Editing a minibinder against shikimate kinase

Target, bacterial shikimate kinase: MKKLILISGTMGAGKSTVSSELKNILPCNVFLDGDWCWDMQPFTVTEETKEMVHDNIAHILNNFIKCSEYENIIFCWVMHEQSIIDEVLSRLDTSGTSVKVFSLIVNEKALTDRLFEDVKKGIRTEDIIKRSIERIPLYQNLDTIKIDASNISAKEAAQLIKDKLK

Starting binder: GIEERLKFMFEYFKNGNLNEEEVEALYNELRDALSDIKDDILVAALSSDDDEEISEEDQELWEFAFEMAEKLERFYEEMMKKLQ

Predicted complex (target, then binder):
């Protein structure tokens, strides 16, 4: 049975690397990063662009679902609110497709430690840490399968996701 | 910042100071950081009132994140090709 796999996650959870590792271990896969649908200049968020982006995501994912060459469809995006997940899924024809939605969660300590290390390296600014901690409950409260990424590698997180697909 | 970190990675590699495993680790670190920057901006934009404009700072940071991600992918491809 074809699988549609949605991946959200907190800051510092390594969502992109986990998705990349998942692509390495799932057969016949295809991948969409939702941020690519926002690759525009200027960056413009309105009711019209939100509708456009959701329509584009749905069009791409529905084409992946229809294509007989793919067994595993991976969609990685921020998806920090249930309404966003619901909007994505409501536009898809998933009849005959197994749908699994995952959230990568890191606890406050692991998130703080990872983001502070990035700040020391000059990769991020310190102000992101407080916002990221405040957002952890948003992901905890989603109707998703939670993967605790606090103390495991991206490869281990990808393997846990794969195990949950069975 | 991120641009300086990218330049550091590429210079270290050119001087023979990075192996394949180290290149991969740095690539993943920077890719995740850039992804998180874009996500932070998008969460704020999607959570705000519909009439709020994207700040000039967020606009510049969003554009920077995509520019750096493109550079990162090009540098990674070049480094991995040379390691073959």

All structures and changes in binding reported here were predicted by computation, not measured.

Step 1. With Asn28Gln, Asp32Gln, Ser35Asp and Val43Leu, the binder was predicted to bind more loosely than the starting design, which stayed the baseline. In binder helix 2, Asp32 had hydrogen-bonded to the backbone of target Ser16 and Thr17, and Gln32 lost those bonds. Gln28 only grazed target Thr17, Asp35 brought a negative charge near target Asp33, and Leu43 added contact with target Val78. The lost bonds and the repulsion were plausible causes, though neither was isolated.

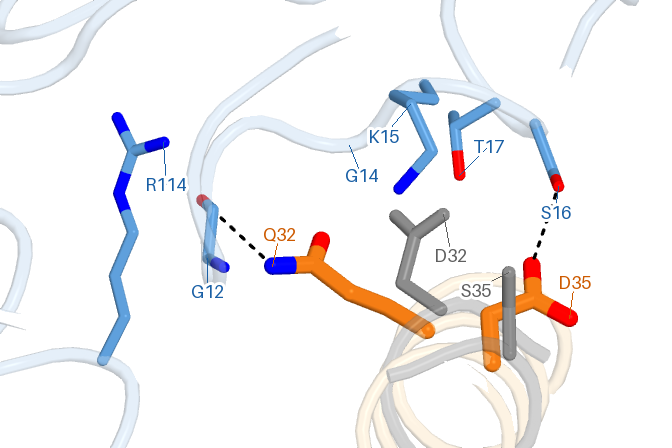
Asp32Gln and Ser35Asp near target Gly14, Ser16 and Thr17, with old side chains gray, new ones orange and target residues blue. In every panel, a dashed line is a polar contact in that particular model; the text follows the consensus of the predictions, so the two can differ.

Step 2. Leu42Phe appeared to improve predicted binding, and the variant became the baseline. Binder Leu42, in helix 2, had rested against target Trp38, Phe43 and Trp77. Phenylalanine kept these partners and also reached target Asp35 and Val78, suggesting that the larger ring filled this aromatic patch more fully. Binder helix 1 also gained contacts along target Gly122 to Arg124.

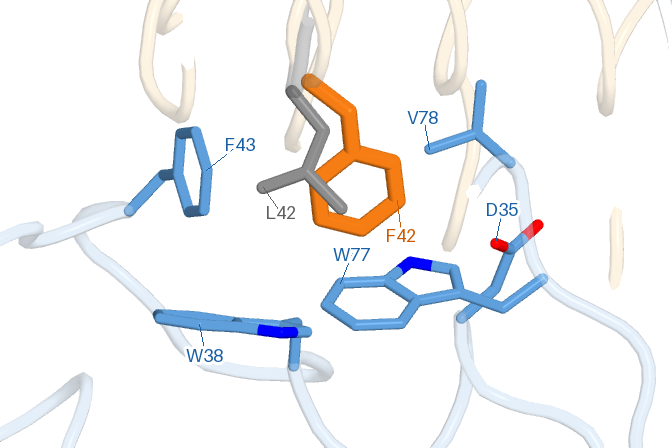
Leu42Phe among target Asp35, Trp38, Phe43, Trp77 and Val78.

Step 3. In the model, the Val43Glu variant seemed to bind less strongly than the baseline and was dropped. Valine had lain against target His80 and Arg135. Glutamate added a salt bridge to Arg135 and hydrogen bonds to target His80 and Tyr139, but binder Phe42 lost touch with target Trp77, and binder Ala45 with target Phe43. Those losses, or the cost of stripping water from a carboxylate, may have outweighed the new bonds.

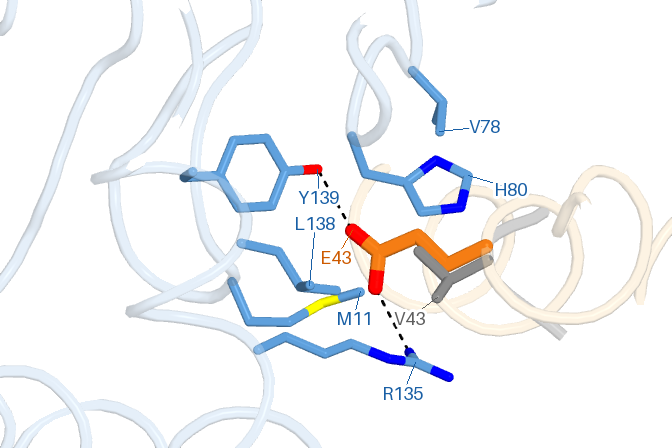
Val43Glu beside target Val78, His80, Arg135 and Tyr139.

Step 4. With Arg5Asn, Ala33Val, Lys38Arg and Glu70Lys, the binder was predicted to bind more tightly, and all four edits entered the baseline. In helix 1, Asn5 added a hydrogen bond to the backbone of target Gly122. In helix 3, where Glu70 had made no lasting contact, Lys70 lay against target Trp36 and formed a salt bridge with target Asp39. Val33 preserved the contact with target Ile123, and Arg38 the salt bridge with target Asp35. The new polar contacts offered a likely explanation, but the gain belonged to the group.

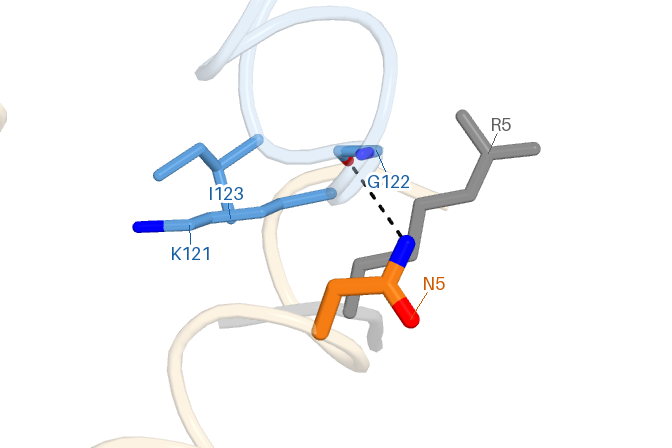
Arg5Asn next to target Lys121, Gly122 and Ile123.

Step 5. Asp32Glu, Asp36Pro, Glu67Asp and Lys70Phe appeared to impair predicted binding severely and were discarded. Pro36 lost the aspartate's salt bridge with target Arg124 and its hydrogen bond to the backbone of target Gly12, and proline may also have strained helix 2. Glu32 still bonded to target Thr17, but no longer to its backbone. Asp67 no longer sat close to the like charge of target Asp39, while Phe70 gave up the salt bridge with that residue.

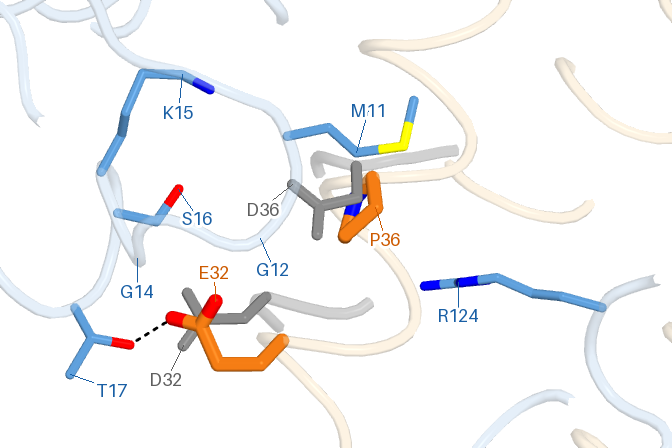
Asp36Pro and Asp32Glu near target Met11, Gly12, Thr17 and Arg124.

Step 6. The Trp62Phe variant seemed, by prediction, to bind about as strongly as the baseline, which was kept. In binder helix 3, tryptophan had touched target Trp38 and Phe43, whereas phenylalanine touched only Phe43. A smaller aromatic ring was apparently enough here.

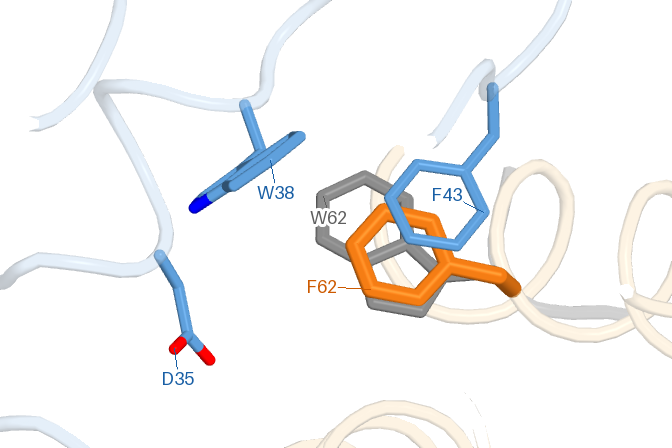
Trp62Phe with target Asp35, Trp38 and Phe43.

Step 7. With Val43Glu, now tried on the step 4 baseline, the binder was predicted to bind much as before, and the edit was not kept. Glutamate again added bonds to target His80, Arg135 and Tyr139. This time binder Asp39 lost contact with target Val78, and binder Ser47 its hydrogen bond to target His80. In neither background did the extra bonds bring a net gain, perhaps because neighbouring contacts paid for them.

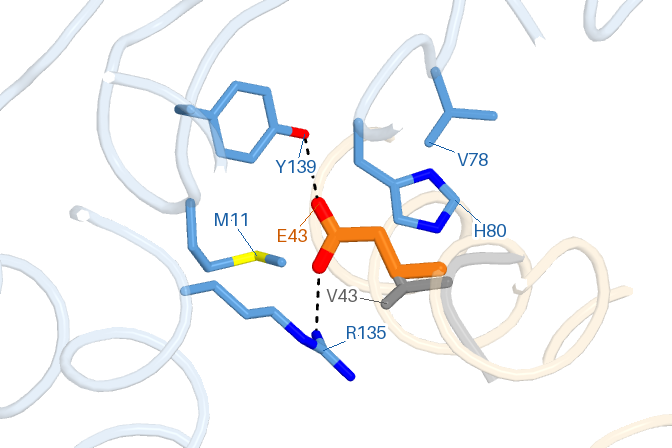
Val43Glu near target Met11, His80, Arg135 and Tyr139.

Step 8. Ile2Asn, Asn28His, Asp40Tyr and Glu63Thr appeared to weaken computed binding, so the baseline stood. Binder Asp40 had formed salt bridges with target Arg131 and Arg135. Tyr40 hydrogen-bonded to both but could not match their charge. Thr63 lost the glutamate's hydrogen bonds to target Gln41 and the Phe43 backbone. Asn2 exchanged target Ile123 and Arg124 for Thr125, while His28 stayed against target Thr17. Any of the losses could have contributed.

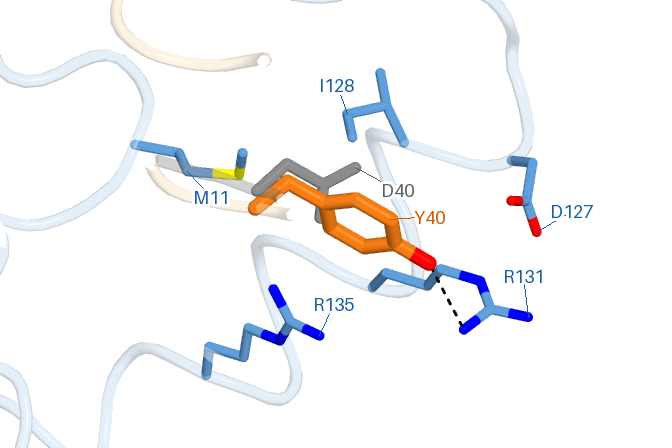
Asp40Tyr beside target Met11, Ile128, Arg131 and Arg135.

Step 9. The variant with Val33Glu, Arg38Lys, Asp39Ile and Val43Leu seemed in the model to bind far less strongly than the baseline and was set aside. Ile39 lost the salt bridge with target Lys15, and Lys38 the one with target Asp35. Glu33 paired with target Arg124 but also approached the negative charge of target Asp118. New nonpolar contacts, Ile39 with target Met11 and Leu43 with target Val78, apparently did not make up for the disturbed charge pairing.

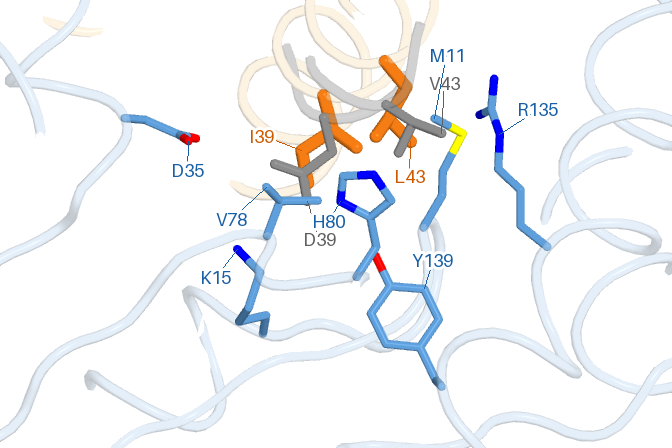
Val43Leu and Asp39Ile among target Met11, Lys15, Val78, His80 and Arg135.

Step 10. With Val33Trp, Asp36Trp, Ile41Tyr and Ser48Lys, the binder was predicted to bind much more loosely, and none was kept. Both tryptophans reached nonpolar target residues, including Leu115, and Tyr41 settled against target Phe43. However, Trp36 lost the aspartate's bonds to target Gly12 and Arg124, and helix 1 lost contacts with target Gly122 and Ile123. In the binder loop, Lys48 held target Glu81 only through its own backbone. Bulk seemed a poor substitute for well-placed polar bonds.

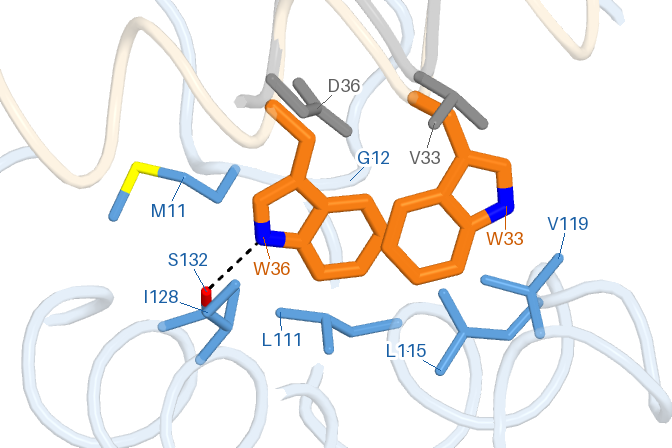
Asp36Trp and Val33Trp among target Met11, Leu111, Leu115, Val119 and Ile128.

Step 11. Asp32Lys, Asp51Asn, Glu63Gly and Phe66Pro appeared to impair modelled binding greatly and were rejected. Lys32 lost the hydrogen bonds to target Thr17 and put a positive charge near target Arg114. Asn51, in the loop, gave up a salt bridge with target Lys50. Gly63 and Pro66 shed nearly all their predecessors' contacts between target Asp35 and Phe43, and as poor helix formers they may also have destabilised helix 3.

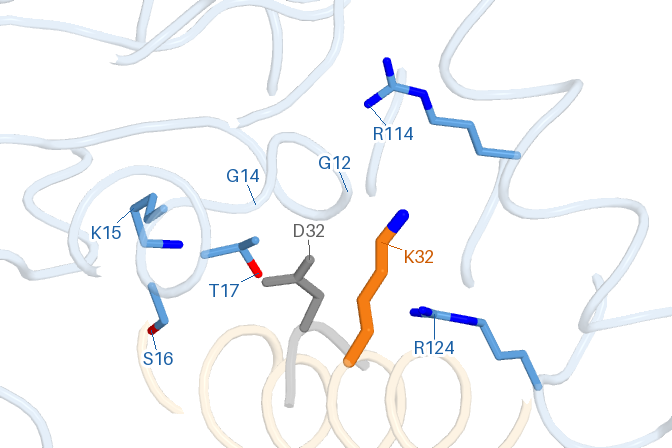
Asp32Lys near target Gly12, Gly14, Thr17 and Arg114.

Step 12. The variant with Phe42Val, Ser48Arg, Gln59Phe and Glu63Asn seemed, as computed, to bind less strongly than the baseline and was dropped. Val42 touched target Val78 but no longer Trp38 or Phe43, consistent with the value of a large side chain in step 2. Arg48 lost the hydrogen bonds to target Glu81. Neither Phe59 nor Asn63 kept the bond to the backbone of target Phe43, so the blame could not be placed on position 42 alone.

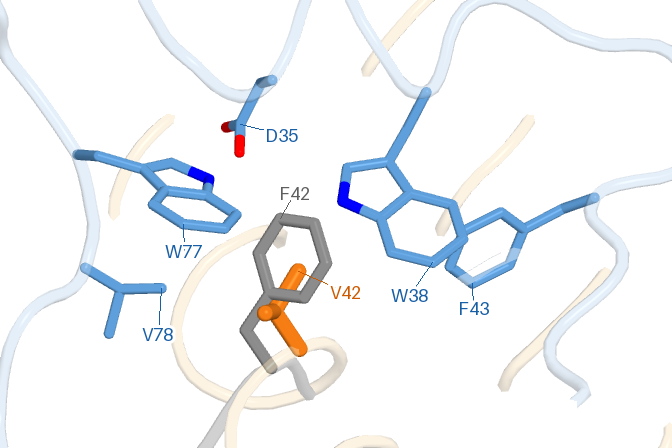
Phe42Val with target Trp38, Phe43, Trp77 and Val78.

Step 13. With Ile2Leu, Asn5Gly, Trp62Phe and Phe66Met, the binder was predicted to bind much like the baseline, which stayed in place. Leu2, Phe62 and Met66 kept their predecessors' target partners, and Leu2 added target Thr125. Gly5 lost the hydrogen bond to target Gly122, so that bond either mattered little or was offset by other changes.

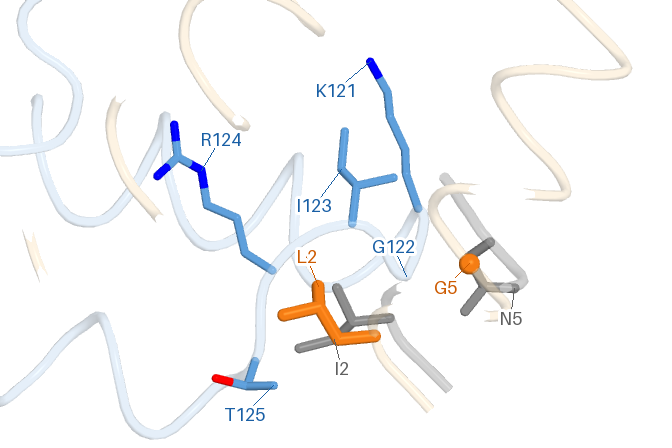
Ile2Leu and Asn5Gly along target Lys121 to Thr125.

Step 14. Phe13Leu, Val43Leu, Trp62Phe and Phe66Met appeared to have essentially no effect on predicted binding and were not adopted. Binder position 13 made no stable target contact with either side chain, positions 62 and 66 kept their partners, and Leu43 again reached target Val78. This tolerance suggested that the losses in steps 1 and 9 came mainly from the edits accompanying Val43Leu.

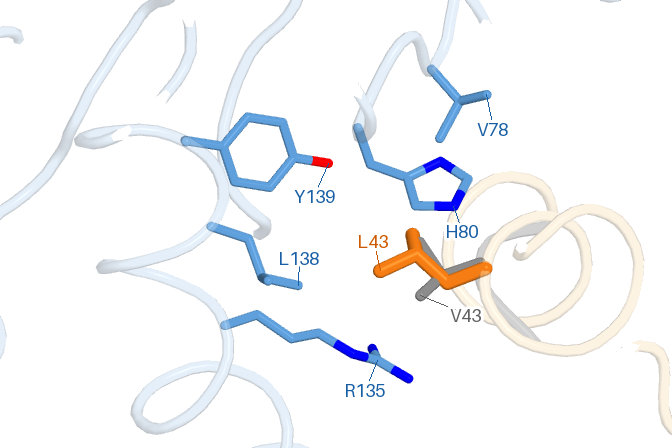
Val43Leu beside target Val78, His80 and Arg135.

Step 15. The variant with Arg31Lys, Asp32His, Asp39Glu and Asp40Glu seemed in the model to bind far less strongly than the baseline and was discarded. Lys31 lost the arginine's hydrogen bonds to target Ser16 and Ser20, and His32 lost those to target Thr17. Glu39 still paired with target Lys15, while Glu40 kept the salt bridge with target Arg135 but not Arg131. The binder also shifted on the target, and its Asp36 lost the bond to target Gly12. Side-chain shape probably mattered here as well as charge.

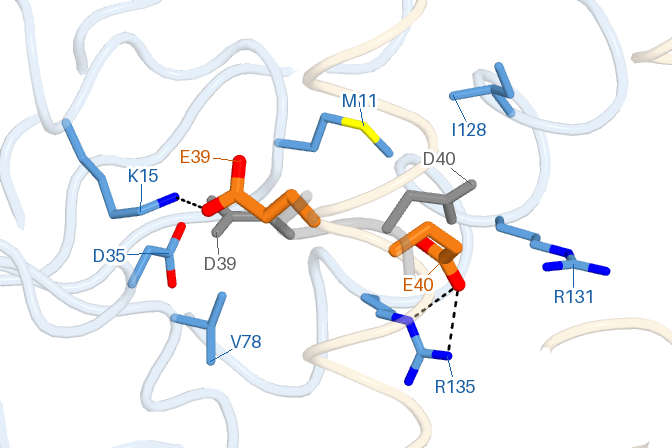
Asp40Glu and Asp39Glu near target Met11, Lys15, Arg131 and Arg135.

The best design overall was the step 4 baseline, carrying Leu42Phe, Arg5Asn, Ala33Val, Lys38Arg and Glu70Lys. It was predicted to bind far better than the start, and its interface was modelled with confidence.

Final binder: GIEENLKFMFEYFKNGNLNEEEVEALYNELRDVLSDIRDDIFVAALSSDDDEEISEEDQELWEFAFEMAKKLERFYEEMMKKLQ

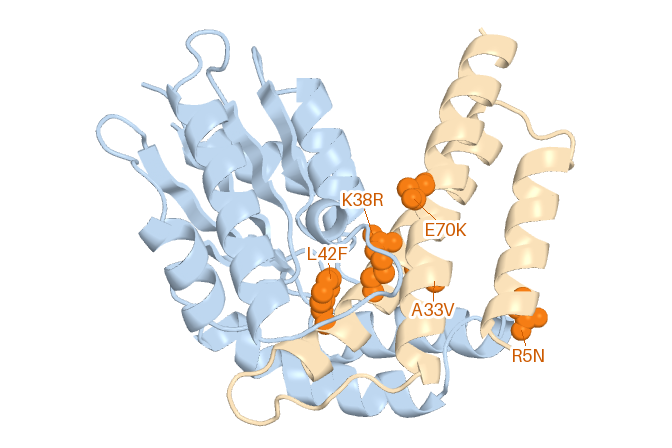
The final complex, with the target pale blue, the binder pale orange and side chains that differ from the start as orange spheres.

The predictions favored a row of aspartates on binder helix 2: Asp32 at target Thr17, Asp36 at target Gly12 and Arg124, Asp39 at target Lys15, and Asp40 at target Arg131 and Arg135. Short carboxylates suit such backbone groups and basic side chains, and every variant that replaced one fared worse, though always alongside other edits. The clearest single preference was for phenylalanine over leucine at binder position 42, against target Trp38 and Phe43. Grouped edits also pointed to hydrogen-bonding Glu63 at target Gln41 and Phe43, and positive Lys70 opposite target Asp39.

Similar nonpolar side chains were tolerated at binder positions 2, 43, 62 and 66, while glutamate at 43 brought no benefit. The predictions favored avoiding proline or glycine in the contact stretches of helices 2 and 3, new like-charge pairings, and the exchange of salt bridges for hydrophobic bulk.